The starting design is a 64-residue helical minibinder, and modelling finds no dependable way for it to sit on its target, a bacterial nucleotidyltransferase family protein.

Target sequence: MPEFDDLGNLPPGVHGATWDEIVRRFGWTSRRRDLLAGLKVALGPLREAGCRRVFVNGSFVTDKNEPGDIDVAWDPIDVDVDRLLEVEPVFGVFADGRAAQKAKFGCEFFPSSVAADLVGNTFVEFFQLDKETEAEKGIVALDL

Starting binder sequence: MLSLKGLSKEDFIILQEAIAILEKGRMSPEKASILLKYLIGRLKNEKVKKYVEELYEEYMRERQ

Predicted starting complex, target first:
């Protein structure tokens, strides 16, 4: 995993990592370890539903000591949504800024826009133009 | 009350994209309107479609 740049971000790109590498790299405070514990639990329902990959992003993958939550984009391509919601209904509760997701897992969960082949290419391009995270910093990919 | 049981994966993803646009305010109301109209048109479940249409209309009222 590359070092943080001068702005406290990962260099641009998608950086693959194992779970153990993520824990070692991002678990340097008790807050971060609490968030990692919540994320670990949330990965179970995702795997059960057939999710093969998640992208970890937001302030958690920066040099910030006390991030508030973890932003998680899950790749929907092989996911059985009915199974996901059966195993963990909170993935279907995204009102009020995803407060229920944050309360239960310390995470906000979004379907990956990169894997949104079901939406159509034109609007995938529009969604990619909202680029707070793409052009300036890296994100972490975790295979499930 | 909107039930997500039995919702197709496409509709589930579109619903979350629509909600994100409505909540985050990260794009101009004009761009958001174009994208939301497209997303609403792609929704197949009629109850979900109506739900998003109602949210869209409230969003547009608050921006005027």
């Amino acid at each position: 995993m590359p070092e943080f740049d001068d702005l406290g971000n990962l260099p641009p790109g998608v950086h693959g990592a194992t779970w153990d590498e993520i824990v070692r790299r991002f678990g340097w405070t008790s807050r971060r370890r609490d968030l990692l514990a919540g994320l670990k639990v949330a990965l179970g329902p995702l795997r059960e539903a057939g999710c093969r990959r998640v992208f970890v992003n937001g302030s958690f993958v920066t040099d910030k000591n006390e991030p508030g939550d973890i932003d998680v984009a899950w790749d929907p391509i092989d996911v059985d949504v009915d199974r996901l919601l059966e195993v963990e209904p909170v993935f279907g509760v995204f009102a009020d800024g995803r407060a229920a997701q944050k309360a239960k897992f310390g995470c906000e969960f979004f379907p990956s826009s990169v894997a949104a082949d079901l939406v159509g290419n034109t609007f995938v391009e529009f969604f990619q133009l909202d680029k707070e995270t793409e052009a300036e910093k890296g994100i972490v990919a975790l295979d499930l | 009350m909107l039930s997500l049981k039995g919702l197709s994966k496409e509709d589930f993803i579109i619903l979350q994209e629509a909600i994100a646009i409505l909540e985050k305010g990260r794009m101009s109301p004009e761009k958001a309107s174009i994208l939301l109209k497209y997303l609403i048109g792609r929704l197949k479940n009629e109850k979900v479609k109506k739900y998003v249409e109602e949210l869209y209309e409230e969003y547009m009222r608050e921006r005027q």

Every structure and every shift in binding described here comes from computation, not experiment. Each trial makes a swap in the binder and is judged against the reference, the best design up to that point.

The first trial is A20I, in helix 1. Without a settled starting pose, no contacts can be assigned to the alanine. Predicted affinity increases, and A20I becomes the reference. The binder now has a defined position, with I20 against the target's F110 and F126. A larger nonpolar side chain probably reaches aromatic surface that a methyl group cannot, giving the helix an anchor.

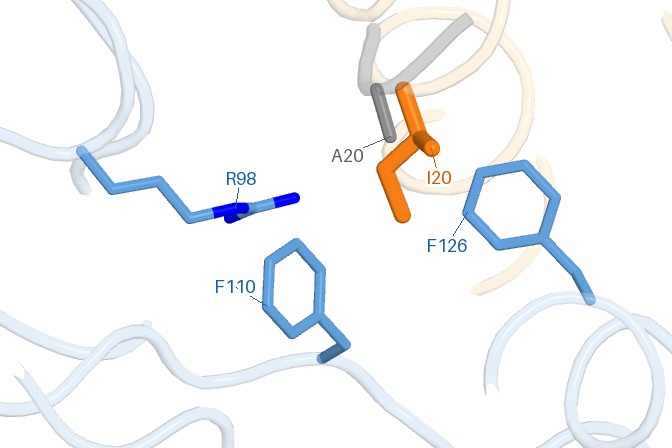
A20I near target R98, F110 and F126, with the old side chain in gray, the new one in orange and target residues in blue. Each close-up shows one of several predicted models, with close polar atoms joined by dashes; only those that persist from model to model count as bonds in the text.

One turn back along the helix, Q16R replaces a glutamine that lies against target F94 and P111 and hydrogen bonds to target R98. The predicted effect is strongly negative, so the swap is dropped. The binder can no longer be placed reliably. Arginine may be too long for this space, and it would bring a positive charge close to that of the target's R98.

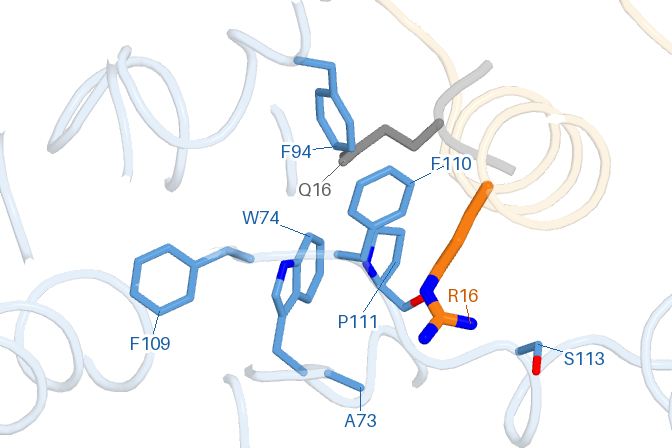
Q16R among target residues including W74, F94, F110 and P111.

R26Y changes a loop arginine that touches target F126 and K131 and hydrogen bonds to the backbone of F126. Predicted affinity stays about level, and the reference keeps R26. Tyrosine meets the same target residues without the hydrogen bond, which suggests that the bond is worth little or that the ring makes up for it.

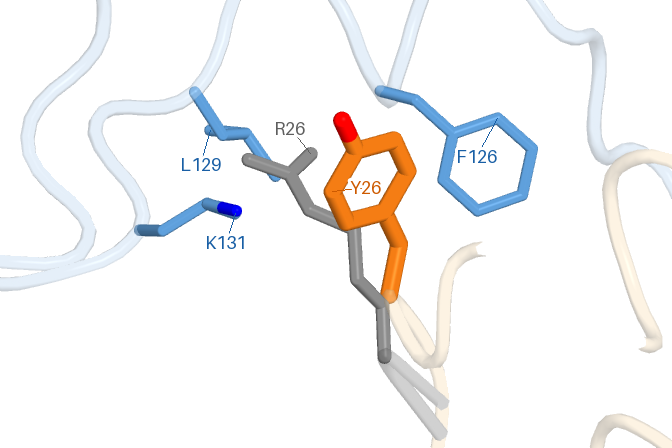
R26Y beside target F126, L129 and K131.

In the loop before helix 1, L7N replaces a leucine that only grazes target D82. Predicted affinity decreases, and L7 stays. The variant has no trustworthy pose, a result that so light a contact does not explain. Perhaps leucine helps hold the binder's own loop in shape, which the polar asparagine would do poorly.

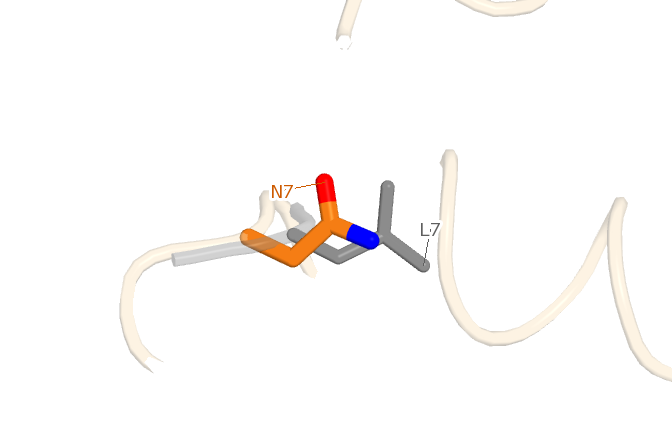
L7N, with no target residue near enough to draw.

M27Q alters the loop after helix 1, where the methionine makes no lasting contact with the target. The predicted effect is positive, making A20I/M27Q the reference. Q27 has no regular partner either, but contacts change elsewhere. The backbone of binder G6 gains a hydrogen bond to target D82, while binder E17 and I21 meet target A115 and L118, respectively. Binder L4 leaves target F94, and binder K24 gives up its salt bridge to target E108 and its contact with target F110. The benefit seems indirect, possibly because the loop affects how helix 1 is seated.

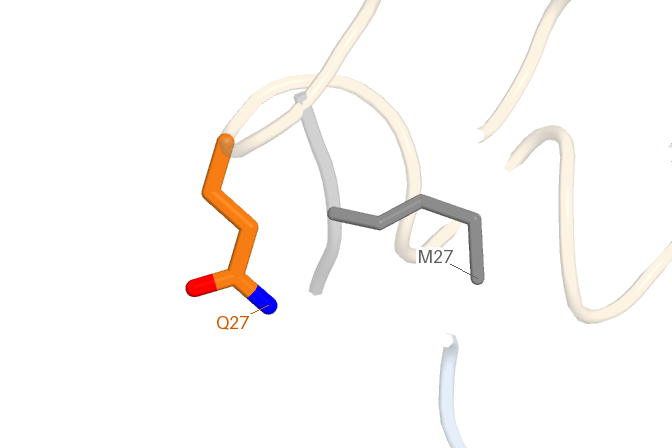
M27Q, with the old binder laid onto the new pose and no target residue close enough to show.

Q16A returns to the glutamine that touches target F94 and P111 and hydrogen bonds to target R98. Predicted affinity increases, and the swap joins the reference. Alanine keeps only the contact with F94. Around it, binder F12 gains target G92 and P111 and binder I20 gains target A116, while binder I13 loses target V114 and binder K24 loses target A116. Read alongside Q16R, this suggests that space is tight at position 16. A small residue that favors a helix may let its neighbors settle, and that can be worth more than a hydrogen bond.

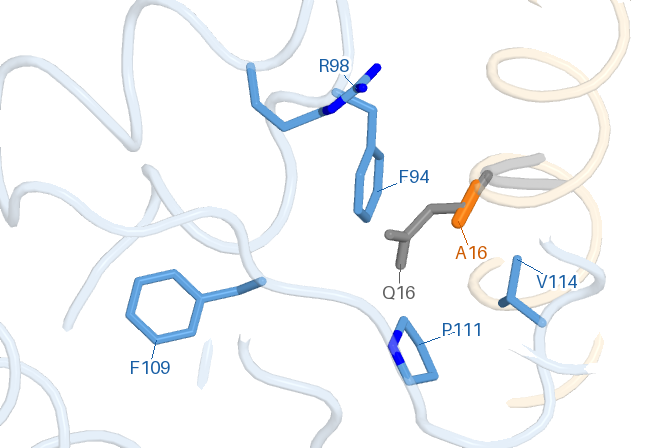
Q16A with target F94, R98, F109, P111 and V114.

I19T puts a smaller, polar residue in place of a helix 1 isoleucine that rests on target F94. The predicted effect is roughly neutral, and the reference stands. Threonine still reaches F94, so this contact apparently does not need the full bulk of isoleucine.

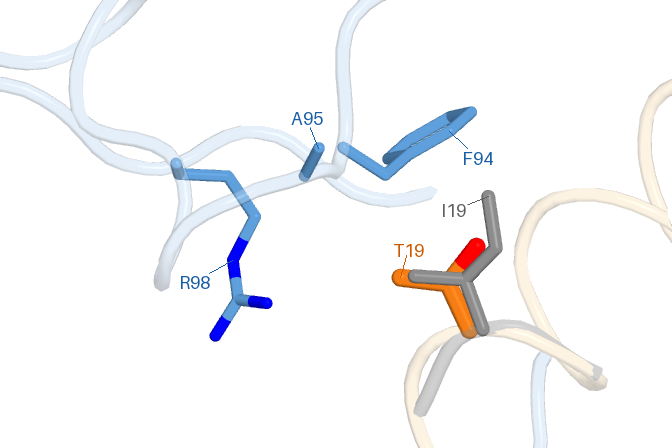
I19T next to target F94, A95 and R98.

Also in helix 1, I13L exchanges an isoleucine touching target P76 and P111 for its isomer. Predicted affinity increases sharply, and the reference becomes I13L/Q16A/A20I/M27Q. Leucine holds both prolines and adds target V114. Target P111 now meets binder A16 instead of binder F12, and binder E17 gains a hydrogen bond to the backbone of target A115. Since the isomers match in size, shape is the likely cause. Leucine branches one carbon farther from the backbone, which suits a helix and may fit this nonpolar patch more closely.

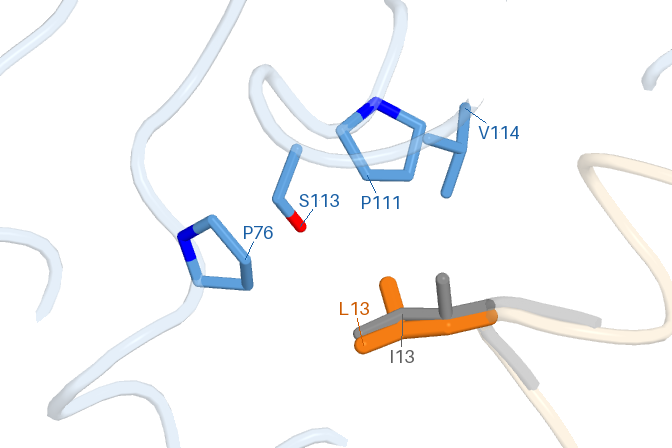
I13L with target P76, P111, S113 and V114.

L2V shortens a leucine in the N-terminal loop that has no consistent target partner. Predicted affinity hardly moves, and L2 is retained. Valine finds no partner either, as fits a position outside the interface.

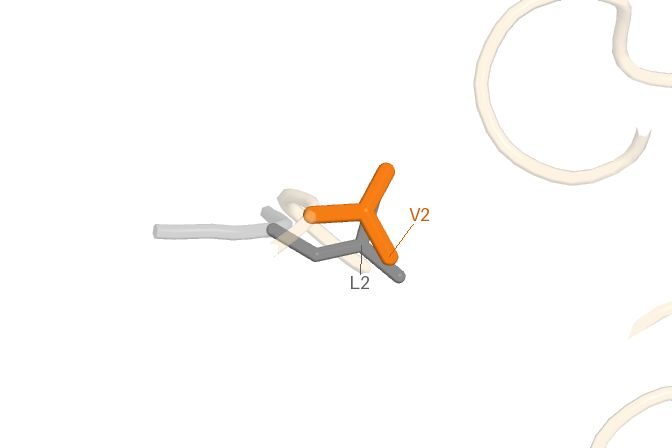
L2V, with no target residue in drawing range.

In helix 3, Y56F removes the hydroxyl from a tyrosine that makes no stable contact with the target. There is no appreciable predicted effect, so the swap is left behind. Phenylalanine is equally uninvolved, and the hydroxyl appears to matter little to the modelled complex.

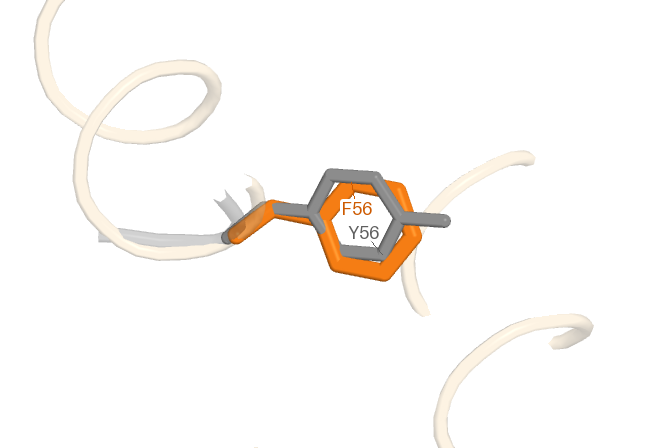
Y56F, shown without target residues because none is nearby.

K9L replaces a helix 1 lysine that hydrogen bonds to the target backbone at P76, I77 and V79 and lies along target P76 and V81. Predicted affinity is essentially unchanged, and K9 remains. Leucine touches only P76, so the contacts alone would have suggested a loss. One possibility is that lysine's bonds barely repay the cost of pulling its charged group out of water.

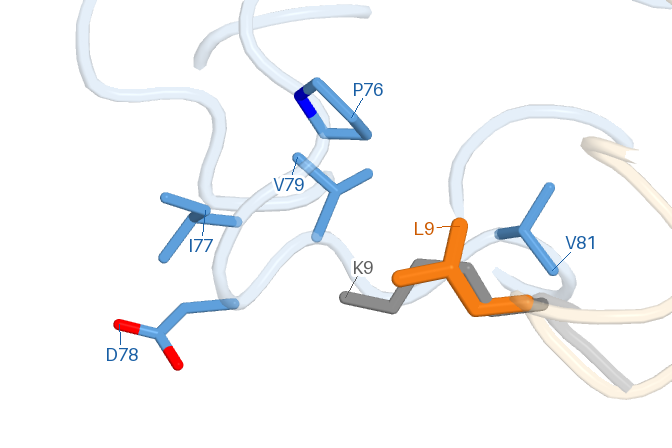
K9L beside target P76, I77, D78, V79 and V81.

Y51H changes another helix 3 tyrosine with no persistent target contact. The predicted effect is negligible, and the reference is kept. Histidine does not engage the target either, which probably explains why either ring will do.

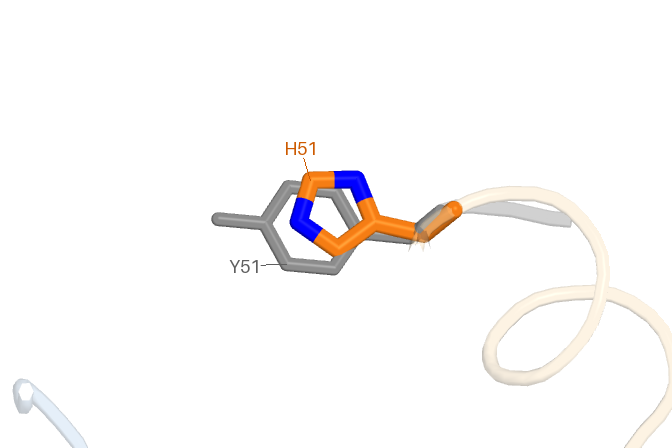
Y51H, with no target residue close enough to appear.

L13Y places an aromatic ring where leucine contacts target P76, P111 and V114. Predicted affinity decreases steeply, and L13 is kept. Tyrosine touches the same residues and even adds target V81, but binder A16 loses target P111 and binder E17 loses its bond to the backbone of target A115. Both interactions had arrived with I13L. The bulkier ring probably props the helix away from the surface, so a side chain can touch more of the target while the overall fit suffers.

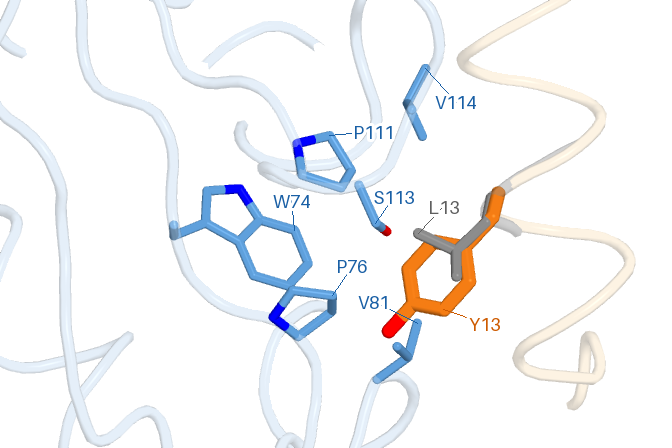
L13Y among target W74, P76, V81, P111, S113 and V114.

I19L revisits the helix 1 isoleucine that leans on target F94. Predicted affinity holds about steady, leaving I19 in the reference. Leucine makes the same contact. With isoleucine, threonine and leucine faring alike, position 19 seems much less sensitive to shape than position 13.

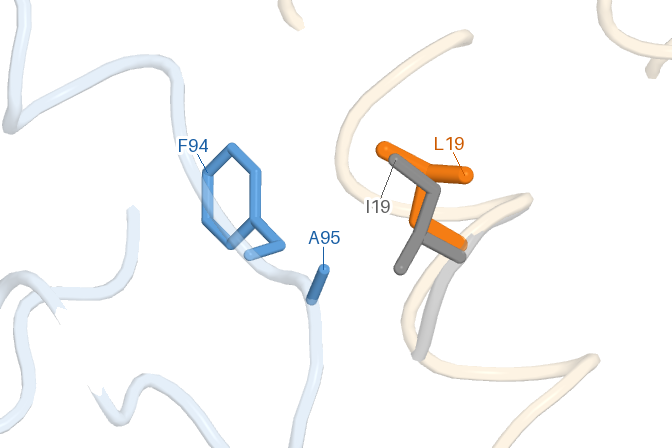
I19L near target F94 and A95.

S28N, in the loop leading to helix 2, replaces a serine that just brushes target L118. The predicted effect is close to zero, and the swap is not carried forward. Asparagine touches L118 just as lightly, while binder K31 gains a hydrogen bond to that residue's backbone. Such a bond may add little where water can serve as an alternative partner.

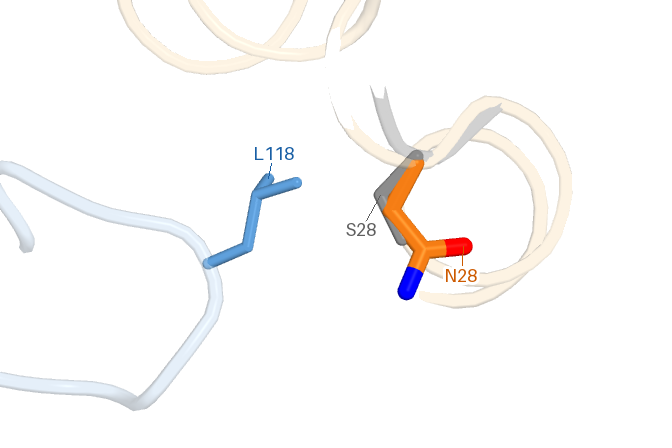
S28N alongside target L118.

E17Y replaces the helix 1 glutamate that sits against target V114 and A115 and hydrogen bonds to the A115 backbone. A large decrease in predicted affinity follows, so E17 stays. Tyrosine contacts target V114, F123 and F127, and the binder shifts on the target. Binder G6 loses its bond to target D82, and binder I20 and I21 part from target A116 and L118. Binder K24 regains target F110 and the salt bridge to target E108, but also approaches the like charge of target R98. Accommodating the ring seems to cost both the glutamate's hydrogen bond and the seating of the helix.

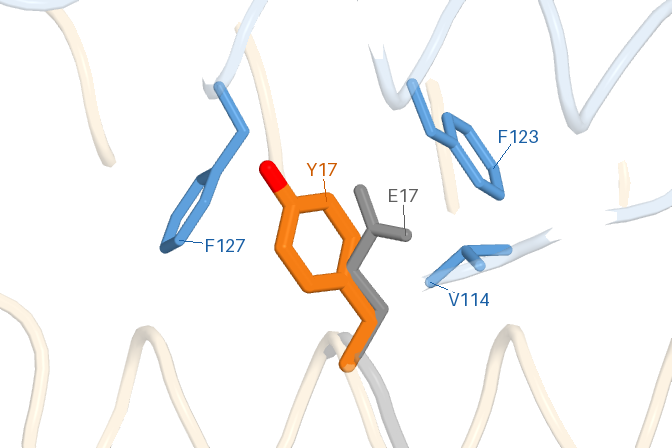
E17Y with target V114, F123 and F127, the old binder laid onto the new pose.

G41P changes a helix 2 glycine that has no regular contact with the target. Predicted affinity is much the same, and the reference keeps G41. Proline also stays clear of the target, though binder K24 picks up a contact with target L118. Distance from the interface probably accounts for the result. Proline usually strains a helix, however, and a neutral binding prediction does not show that the fold is unharmed.

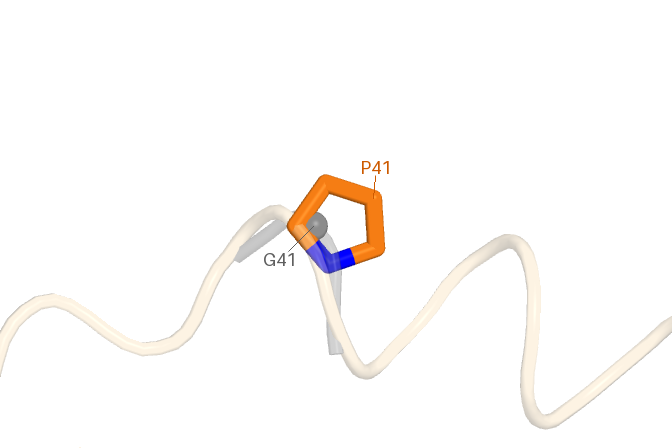
G41P, with no target residue near enough to include.

The best design overall is I13L/Q16A/A20I/M27Q, which has a confidently modelled interface and far higher predicted affinity than the start.

Final binder sequence: MLSLKGLSKEDFLILAEAIIILEKGRQSPEKASILLKYLIGRLKNEKVKKYVEELYEEYMRERQ

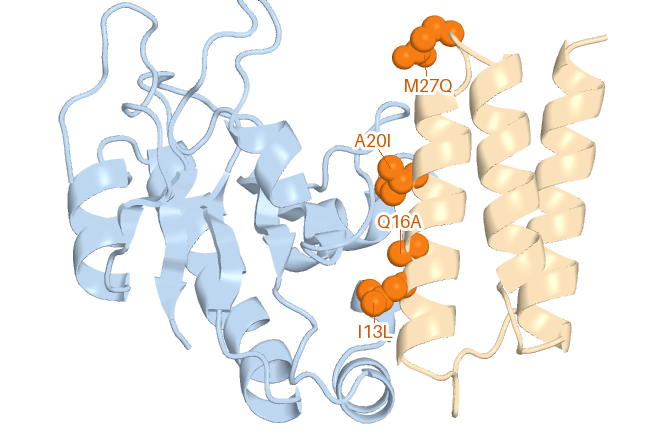
The whole final complex, with the target in pale blue, the binder in pale orange and the side chains changed by I13L/Q16A/A20I/M27Q as orange spheres.

For this target, the predictions favor a closely fitted, mostly nonpolar helix face. In helix 1, binder F12 lies among target W74, V81, L85, G92 and F94. Binder position 13 does best with leucine against target P76, P111 and V114, and position 16 with a small alanine over target F94 and P111. Position 20 prefers isoleucine to alanine and ends up against target F110, A116 and F123. Glutamate is favored over tyrosine at binder position 17, where it bonds to the backbone of target A115.

Around this core, binder L4 meets target L85 and G92, the backbone of binder G6 bonds to target D82, binder E23 forms a salt bridge with target R98, and binder I21, K31 and L35 gather on target L118, though no swap tests these positions directly. In the binder's loops, the predictions favor L7 and Q27 despite their scant target contact, while positions 2, 9, 19, 26, 28, 41, 51 and 56 tolerate the swaps tried. The changes they advise against are asparagine at 7 and, above all, a long positive side chain at 16 or a bulky tyrosine at 13 or 17.